The target was the response regulator receiver domain-containing protein from Nitrosospira sp. Nl5.

Target sequence: MDNDIPMLHILLAEDNPADVLLVREALNEAHIACNLHVMKDGEQVIQFIESLDADPAAPPLDMLLLDMHLPKRDGEEILNRLRSTEHYSQTPVIVMTASEAPRDYDDKKHITHYFRKPSSLSDYMQLGAIVREIAGNNCASSSRMGSAA

Starting minibinder: HRDRLKRRLDRFFTQLKLLKQLIERLIERYRSSKDFDQARKKIKRQLKKLEEIFEYLLAEIEEEIERERQ

Backbone model:
């Protein structure tokens, strides 16, 4: 079996199906074995995060790929909720948006990486390499926190 | 209003360009594959997903056009 990266649990908060397909392709191109949980509005995202945090048998949430412009609850609300959880406060976040990043969220350390949605496929596929690098660093952290679980 | 419409249209055109490039990538994979049956199955699955996305984008365009008429 493949031993490069363990099976990841990635949450994708994105309501645009073209971007969902492009993210899937970027992960496939980078050979990332993952369960990709797609949520199309911010309320679904927050409910999912809260249900996982309340469940002592829940798997890790290894990464959040977050479009800041979701319906119902915005990306800032999602980030604040994620960071206030007991178990996922350190989950890496890649913000994906067509817009310029607000400058102040980098200072608060809510965001691991900012990915402005590009206009070329080759640049979009760079998301896969970014995910692989971040997941590698996070796996090392999980090993110190009892990665056998 | 006009700036919002322009931004939505620019995003849709960017998404169409990205999907076109993905289609070209899929065609190249098919041309370079030695297992044509496996390549055809993968392409069929991707084309079904692309059909759903094109229907979504068309619906967004129709909704924007209808809003412009009102």
């Amino acid at each position: 079996m493949d031993n490069d990266i363990p099976m990841l649990h990635i949450l994708l908060a994105e309501d645009n199906p073209a971007d969902v397909l492009l993210v899937r392709e970027a992960l496939n191109e980078a050979h990332i074995a993952c369960n990709l949980h797609v949520m199309k509005d911010g309320e679904q995202v927050i409910q999912f995060i809260e249900s996982l945090d309340a469940d002592p048998a829940a798997p890790p949430l290894d990464m959040l790929l977050l479009d800041m412009h979701l319906p119902k609850r915005d990306g800032e609300e999602i980030l604040n909720r994620l960071r206030s959880t007991e178990h996922y406060s350190q989950t890496p976040v890649i913000v994906m948006t067509a817009s310029e990043a607000p400058r102040d969220y980098d200072d608060k350390k809510h965001i691991t990486h900012y990915f402005r949605k590009p206009s070329s496929l080759s640049d979009y596929m760079q998301l896969g390499a970014i995910v692989r690098e971040i997941a590698g660093n996070n796996c090392a952290s999980s090993s110190r926190m009892g990665s056998a679980a | 209003h006009r700036d919002r419409l322009k931004r939505r249209l620019d995003r849709f055109f960017t998404q169409l360009k990205l999907l076109k490039q993905l289609i070209e990538r899929l065609i190249e994979r098919y041309r370079s594959s030695k297992d044509f049956d496996q390549a055809r199955k993968k392409i069929k699955r991707q084309l079904k997903k692309l059909e759903e996305i094109f229907e979504y984008l068309l619906a967004e365009i129709e909704e924007e056009i209808e809003r412009e008429r009102q």

All structures and binding outcomes here were computed, not measured.

For p.Leu18Val/p.Leu26Phe, predicted binding was on par with that of the starting design, which remained the parent. Binder Val18 kept leucine's packing against target Leu22, Ser119 and Ser120 but traded Tyr124 for Leu121, suggesting that a shorter hydrophobic side chain also fitted. Binder Phe26 only grazed target Glu25, and binder Lys17 lost its hydrogen bond to the target's Ser119 backbone.

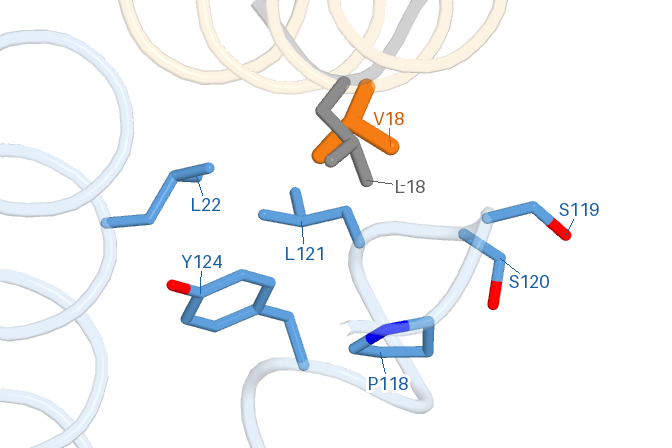
The p.Leu18Val change, with the old side chain gray, the new one orange and target residues, including Leu22, Leu121 and Tyr124, blue. Here and below, any dashes link polar atoms that lie close in one sampled model; a bond that most other predictions lack is treated as absent in the text.

Given p.Gln15Thr/p.Arg29Asn, modelled binding stayed level. The binder gave up Gln15's hydrogen bonds to target Asn16 and Asp19, along with the salt bridge from its Arg29 to target Glu25. A new hydrogen bond from binder Gln46 to that glutamate may have compensated.

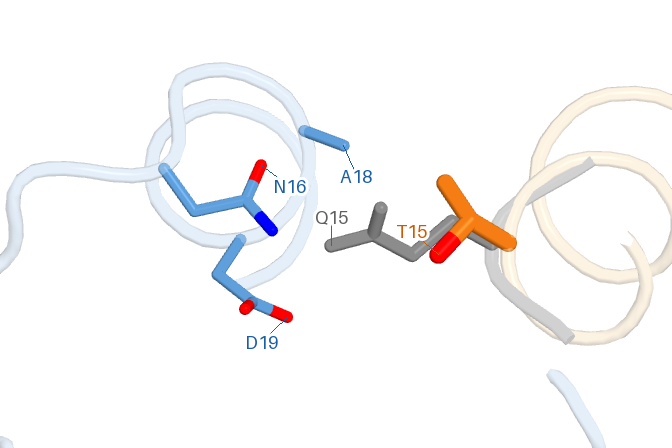
The p.Gln15Thr change beside target Asn16, Ala18 and Asp19.

For p.Lys17Arg/p.Gln21Arg/p.Leu22Ser/p.Gln46Ser, predicted binding was far lower. In the parent, Lys17 and Gln21 hydrogen-bonded to the target backbone at Ser119 and Leu121, while binder Leu22 lay against target Leu21 and Glu25. Serine would offer little of that packing, but the mutant could not be placed reliably, so the cause stayed uncertain.

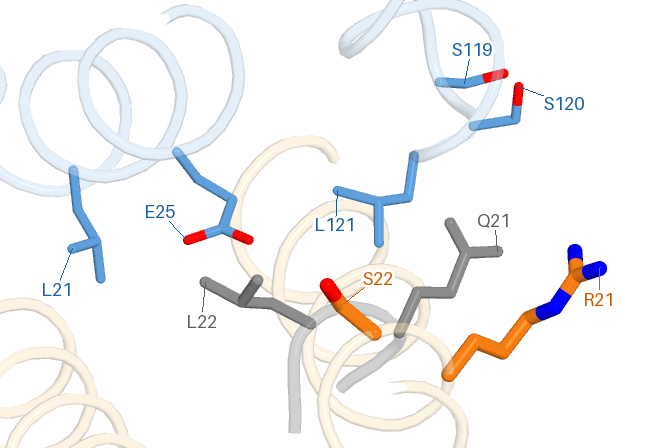
The p.Leu22Ser/p.Gln21Arg changes laid onto the parent's pose, near target Leu21, Glu25 and Leu121.

In the p.His1Ser/p.Tyr56Trp mutant, computed binding was stronger, making it the new parent. On the binder's second helix, Tyr56 had rested on target Pro17, and the larger tryptophan ring reached target Asn16 too. Binder position 1 made no lasting contact either way, so the ring was the likelier contributor, though it was not tested alone.

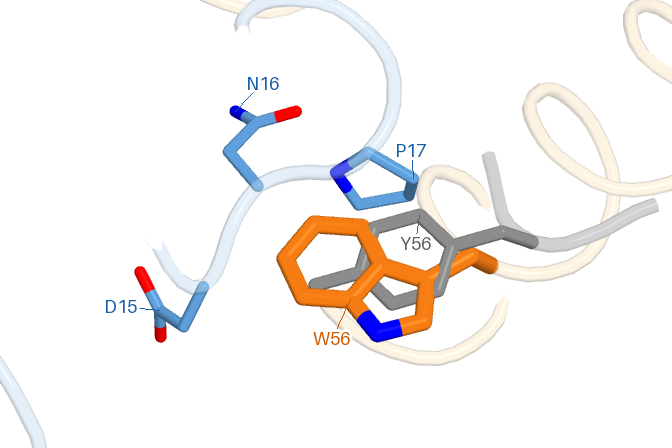
The p.Tyr56Trp change beside target Asp15, Asn16 and Pro17.

Next came p.Arg11Val/p.Leu22Val/p.Arg29Lys/p.Gln46His, whose predicted binding was weaker than the parent's. Binder Val22 touched target Leu121 in place of Leu21, which also lost contact with binder Leu50 and Ile53. Binder Lys29 kept neither of arginine's salt bridges to target Glu25 and Glu29. These losses apparently outweighed gains such as a hydrogen bond from binder His46 to target Glu25.

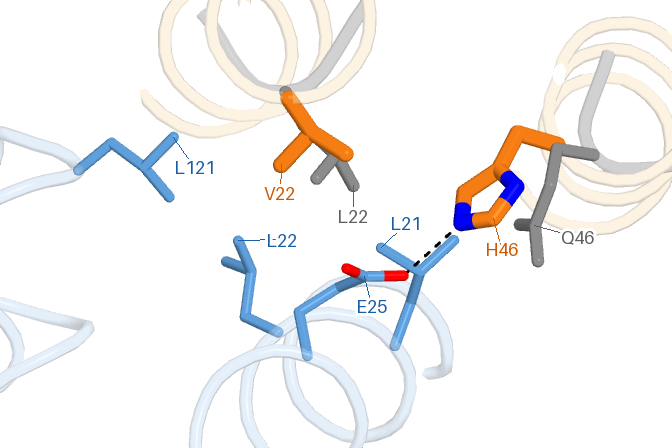
The p.Leu22Val/p.Gln46His changes near target Leu21, Glu25 and Leu121.

With p.Leu19Asp/p.Leu22Ile/p.Arg29Phe/p.Leu50Tyr, modelled binding dropped sharply, and no dependable pose emerged. The parent's Leu19 had covered target Ala18, and its Leu22 and Leu50 had met target Leu21. Putting a charged aspartate against this nonpolar patch was plausibly costly, though any of the other changes could have contributed.

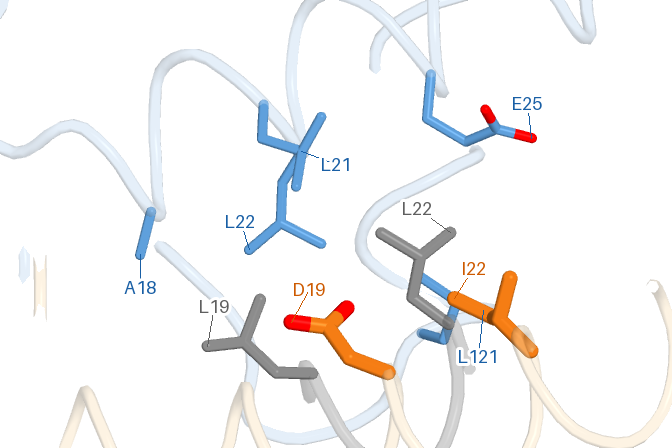
The p.Leu22Ile/p.Leu19Asp changes laid onto the parent's pose, near target Ala18, Leu21 and Leu22.

For p.Arg7Met/p.Gln15Asn/p.Ile23Arg/p.Leu26Phe, predicted binding was far higher, and all four first-helix changes were carried forward. Binder Asn15 preserved the hydrogen bonds to target Asn16 and Asp19 while adding packing on Ala18, and binder Phe26 settled against target Glu25. Binder Arg11 gained a salt bridge to target Asp19, and binder Leu19 reached target Leu22, while binder positions 7 and 23 stayed off the interface. The shorter amide may have let the helix sit closer, but no single change could be credited.

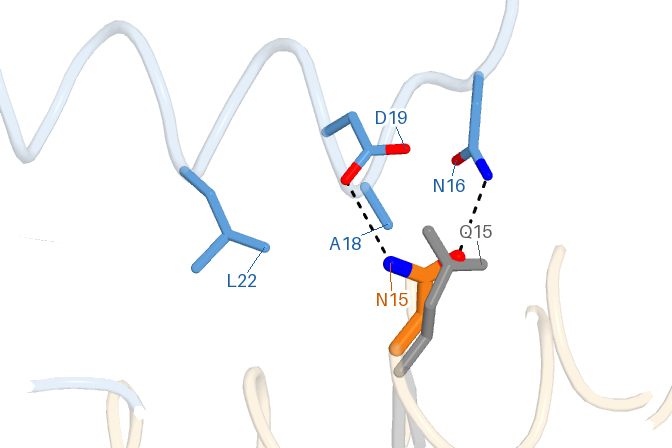
The p.Gln15Asn change beside target Asn16, Ala18 and Asp19.

The p.Arg11Gly/p.Leu18Ala/p.Asp35Lys/p.Ile53Thr mutant was expected to bind more weakly than this parent. Binder Gly11 lost the bridge to target Asp19, binder Ala18 retained only target Leu22, and binder Thr53 let go of target Pro17. With the binder's loop residue Lys35 making no contact, the trimmed interface side chains were the probable cause.

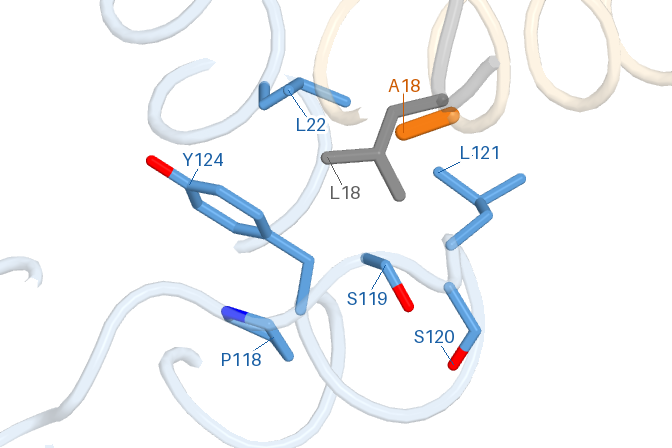
The p.Leu18Ala change near target Leu22, Ser119, Ser120 and Tyr124.

Predicted binding of p.Arg11Lys/p.Leu18Ala/p.Arg29Glu/p.Ser33Ala was much weaker than the parent's. Without a trustworthy pose, only the old contacts offered clues. Alanine at binder position 18 presumably sacrificed packing again, and glutamate at 29 put a negative charge where arginine had paired with target Glu25 and Glu29.

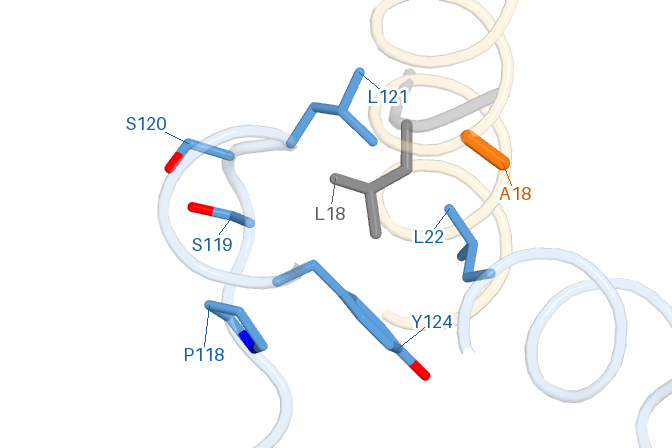
The p.Leu18Ala change laid onto the parent's pose, near target Leu22, Ser119 and Tyr124.

Given p.Arg11Met/p.Asn15Thr/p.Lys17Arg/p.Gln21Arg, computed binding fell steeply. Binder Met11 and Thr15 made none of the former polar links to target Asn16 and Asp19. Binder Arg21 still leaned on target Leu121 but lacked glutamine's hydrogen bond to its backbone, and binder Arg17 found no steady partner. Threonine at 15 had been tolerated earlier, so the combined loss of polar links seemed the better explanation.

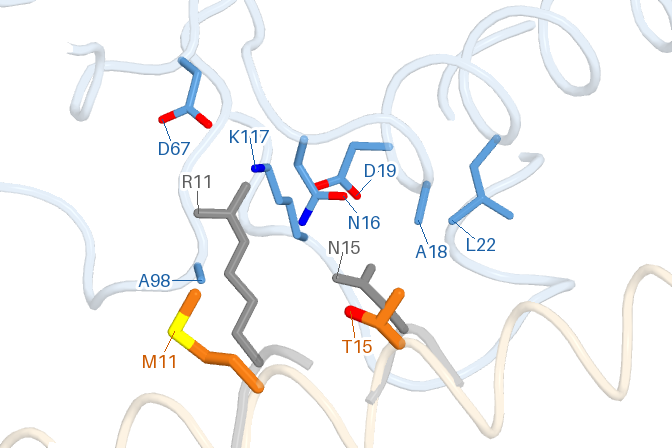
The p.Arg11Met/p.Asn15Thr changes near target Asn16, Ala18, Asp19 and Ala98.

For p.Leu18Ile/p.Ile53Thr, modelled binding was lower. Binder Ile18 exchanged target Tyr124 for Leu121, as valine had, and binder Thr53 still touched target Pro17, Ala18 and Leu21. The contacts did not explain the drop, although a hydroxyl group may have suited that nonpolar patch poorly.

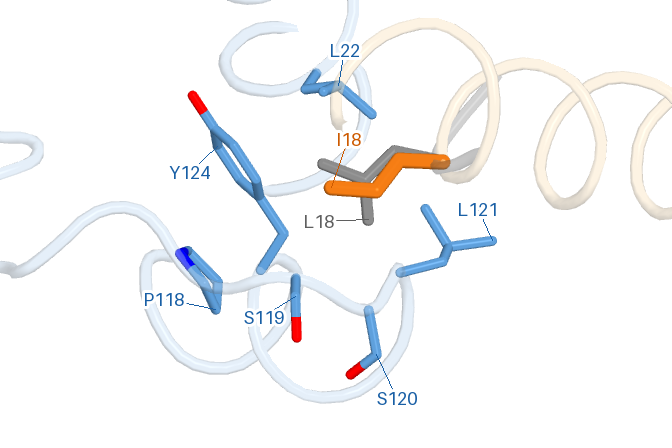
The p.Leu18Ile change near target Leu22, Leu121 and Tyr124.

In p.Arg11Lys/p.Asn15His/p.Phe26Met/p.Arg29Ser, predicted binding was about as strong as in the parent, which was retained. Binder His15 packed against target Ala18 and kept a hydrogen bond to Asp19, but binder positions 11, 26 and 29 all disengaged. Binder Lys17 regained its hydrogen bond to the target's Ser119 backbone, perhaps offsetting the lost salt bridges.

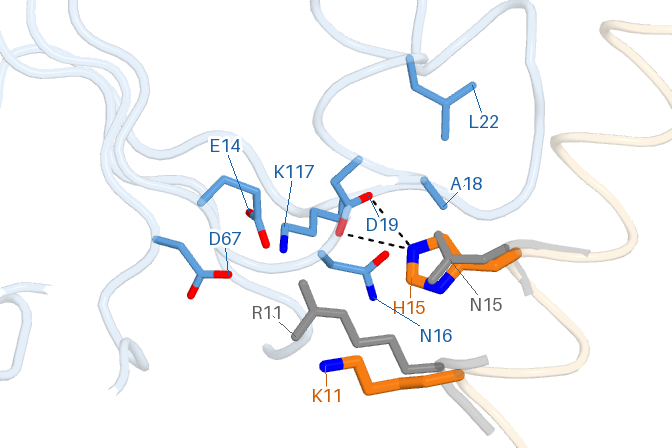
The p.Asn15His/p.Arg11Lys changes near target Asn16, Ala18 and Asp19.

Then came p.Arg11Met/p.Arg25Lys/p.Arg29Glu/p.Glu64Leu, whose computed binding roughly matched the parent's. Binder Met11 and Asn15 made no polar link to target Asp19, and the binder's new Glu29 sat near the target's like-charged Glu29. However, binder Lys25 bridged both target Glu25 and Glu29, where arginine had bridged only the latter, which may have balanced things. Binder Leu64 lay outside the interface.

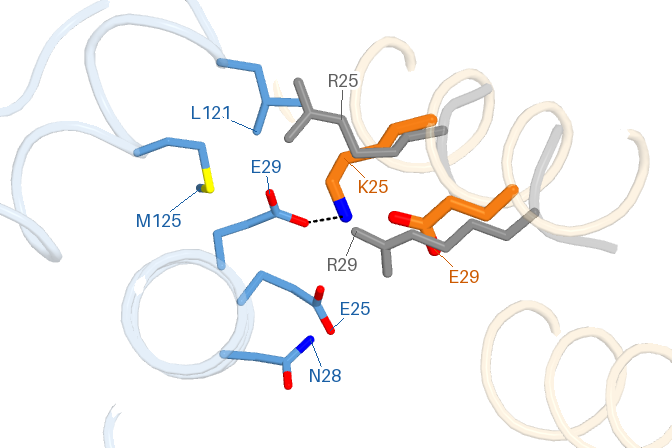
The p.Arg25Lys/p.Arg29Glu changes near target Glu25, Glu29 and Leu121.

With p.Arg11Met/p.Leu18Ala/p.Phe26Leu/p.Ile53Thr, predicted binding dropped a long way, and the binder's placement was uncertain. The replaced residues had contacted target Asp19, Leu22, Glu25 and Pro17, respectively, among others. Since binder Met11 had just been tolerated, reduced packing across both helices was the likelier problem.

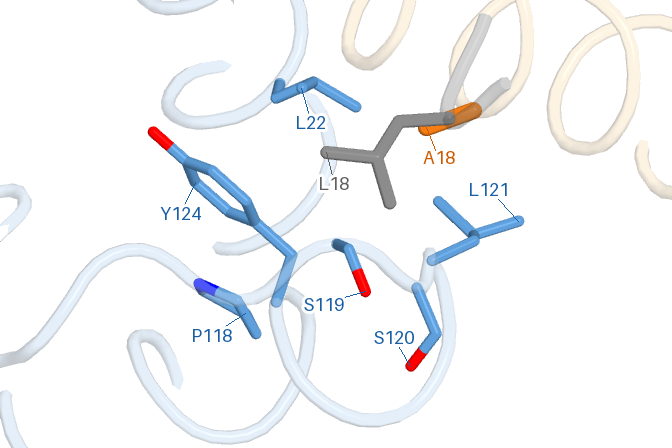
The p.Leu18Ala change with target Leu22, Ser120 and Tyr124.

For p.Leu18Tyr/p.Ile53Leu, modelled binding was much lower. Binder Tyr18 added contacts with target Pro118 and Leu121, including a hydrogen bond to the Pro118 backbone. Yet binder Leu53 lost target Ala18, binder Thr14 lost target Ser119, and binder Leu19 came away from target Ala18 and Leu22. The bulky ring may have gained its own contacts by propping its neighbours off the surface.

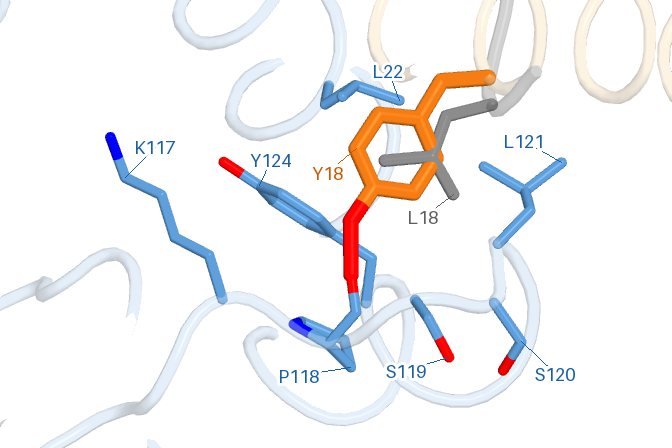
The p.Leu18Tyr change near target Leu22, Pro118, Leu121 and Tyr124.

In the p.Thr14Lys/p.Leu18Val/p.Gln46Lys/p.Leu57Val mutant, predicted binding was stronger than in the parent, and the changes were kept. Binder Lys46 formed a salt bridge with target Glu25, which glutamine had only brushed, taking over that pairing from binder Arg29. Binder Lys14 stayed against target Ser119 despite the nearby positive charge of target Arg116. Binder Val18 again swapped target Tyr124 for Leu121, and binder Val57, like leucine before it, hardly reached target Ala18. The new bridge was a plausible source of the gain, but was not isolated.

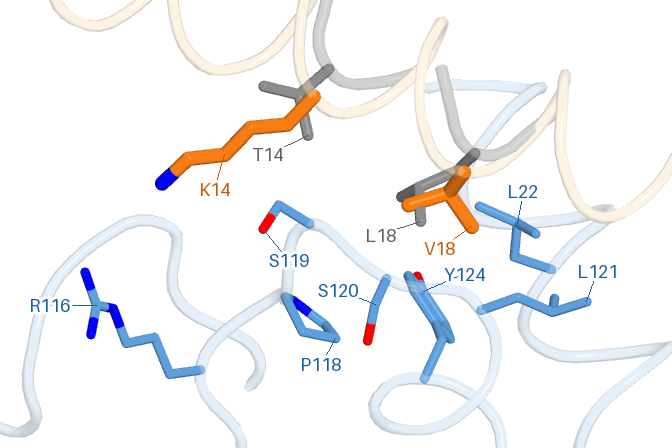
The p.Leu18Val/p.Thr14Lys changes near target Leu22, Arg116, Ser119 and Leu121.

That mutant was the best overall, with a confidently modelled interface and far better predicted binding than the start.

Final sequence: SRDRLKMRLDRFFKNLKVLKQLRERFIERYRSSKDFDQARKKIKRKLKKLEEIFEWVLAEIEEEIERERQ

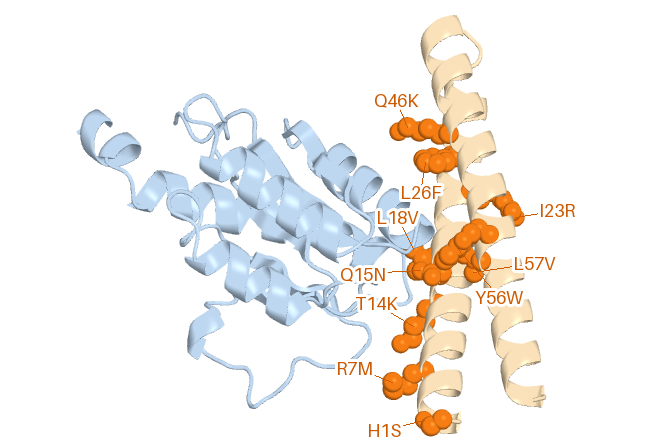
The final complex, with the target pale blue, the binder pale orange and side chains that differ from the start as orange spheres.

The predictions favored a hydrophobic centre on the binder's first helix: valine or leucine at 18 and leucines at 19 and 22, facing target Leu21, Leu22 and the stretch from Ser119 to Leu121. On the second helix, they favored Ile53 and Trp56 over target Asn16, Pro17 and Ala18.

Around that centre, the preferred binder had amides, with Asn15 hydrogen-bonding to target Asn16 and Asp19, and its Gln21 to the target's Leu121 backbone. Its positive side chains met the target's acids: Arg11 at target Asp19 and Asp67, binder Arg25 and Arg29 at target Glu29, and binder Lys46 at target Glu25. The binder's Arg11 and Arg29 were replaceable in some combinations, as was the Phe26 that lay against target Glu25.

The predictions disfavored binders carrying alanine or tyrosine at 18, aspartate at 19, arginine at 21, or any of the tested replacements for Leu22 or Ile53. Each came with other changes, so these were warning signs rather than separately established effects.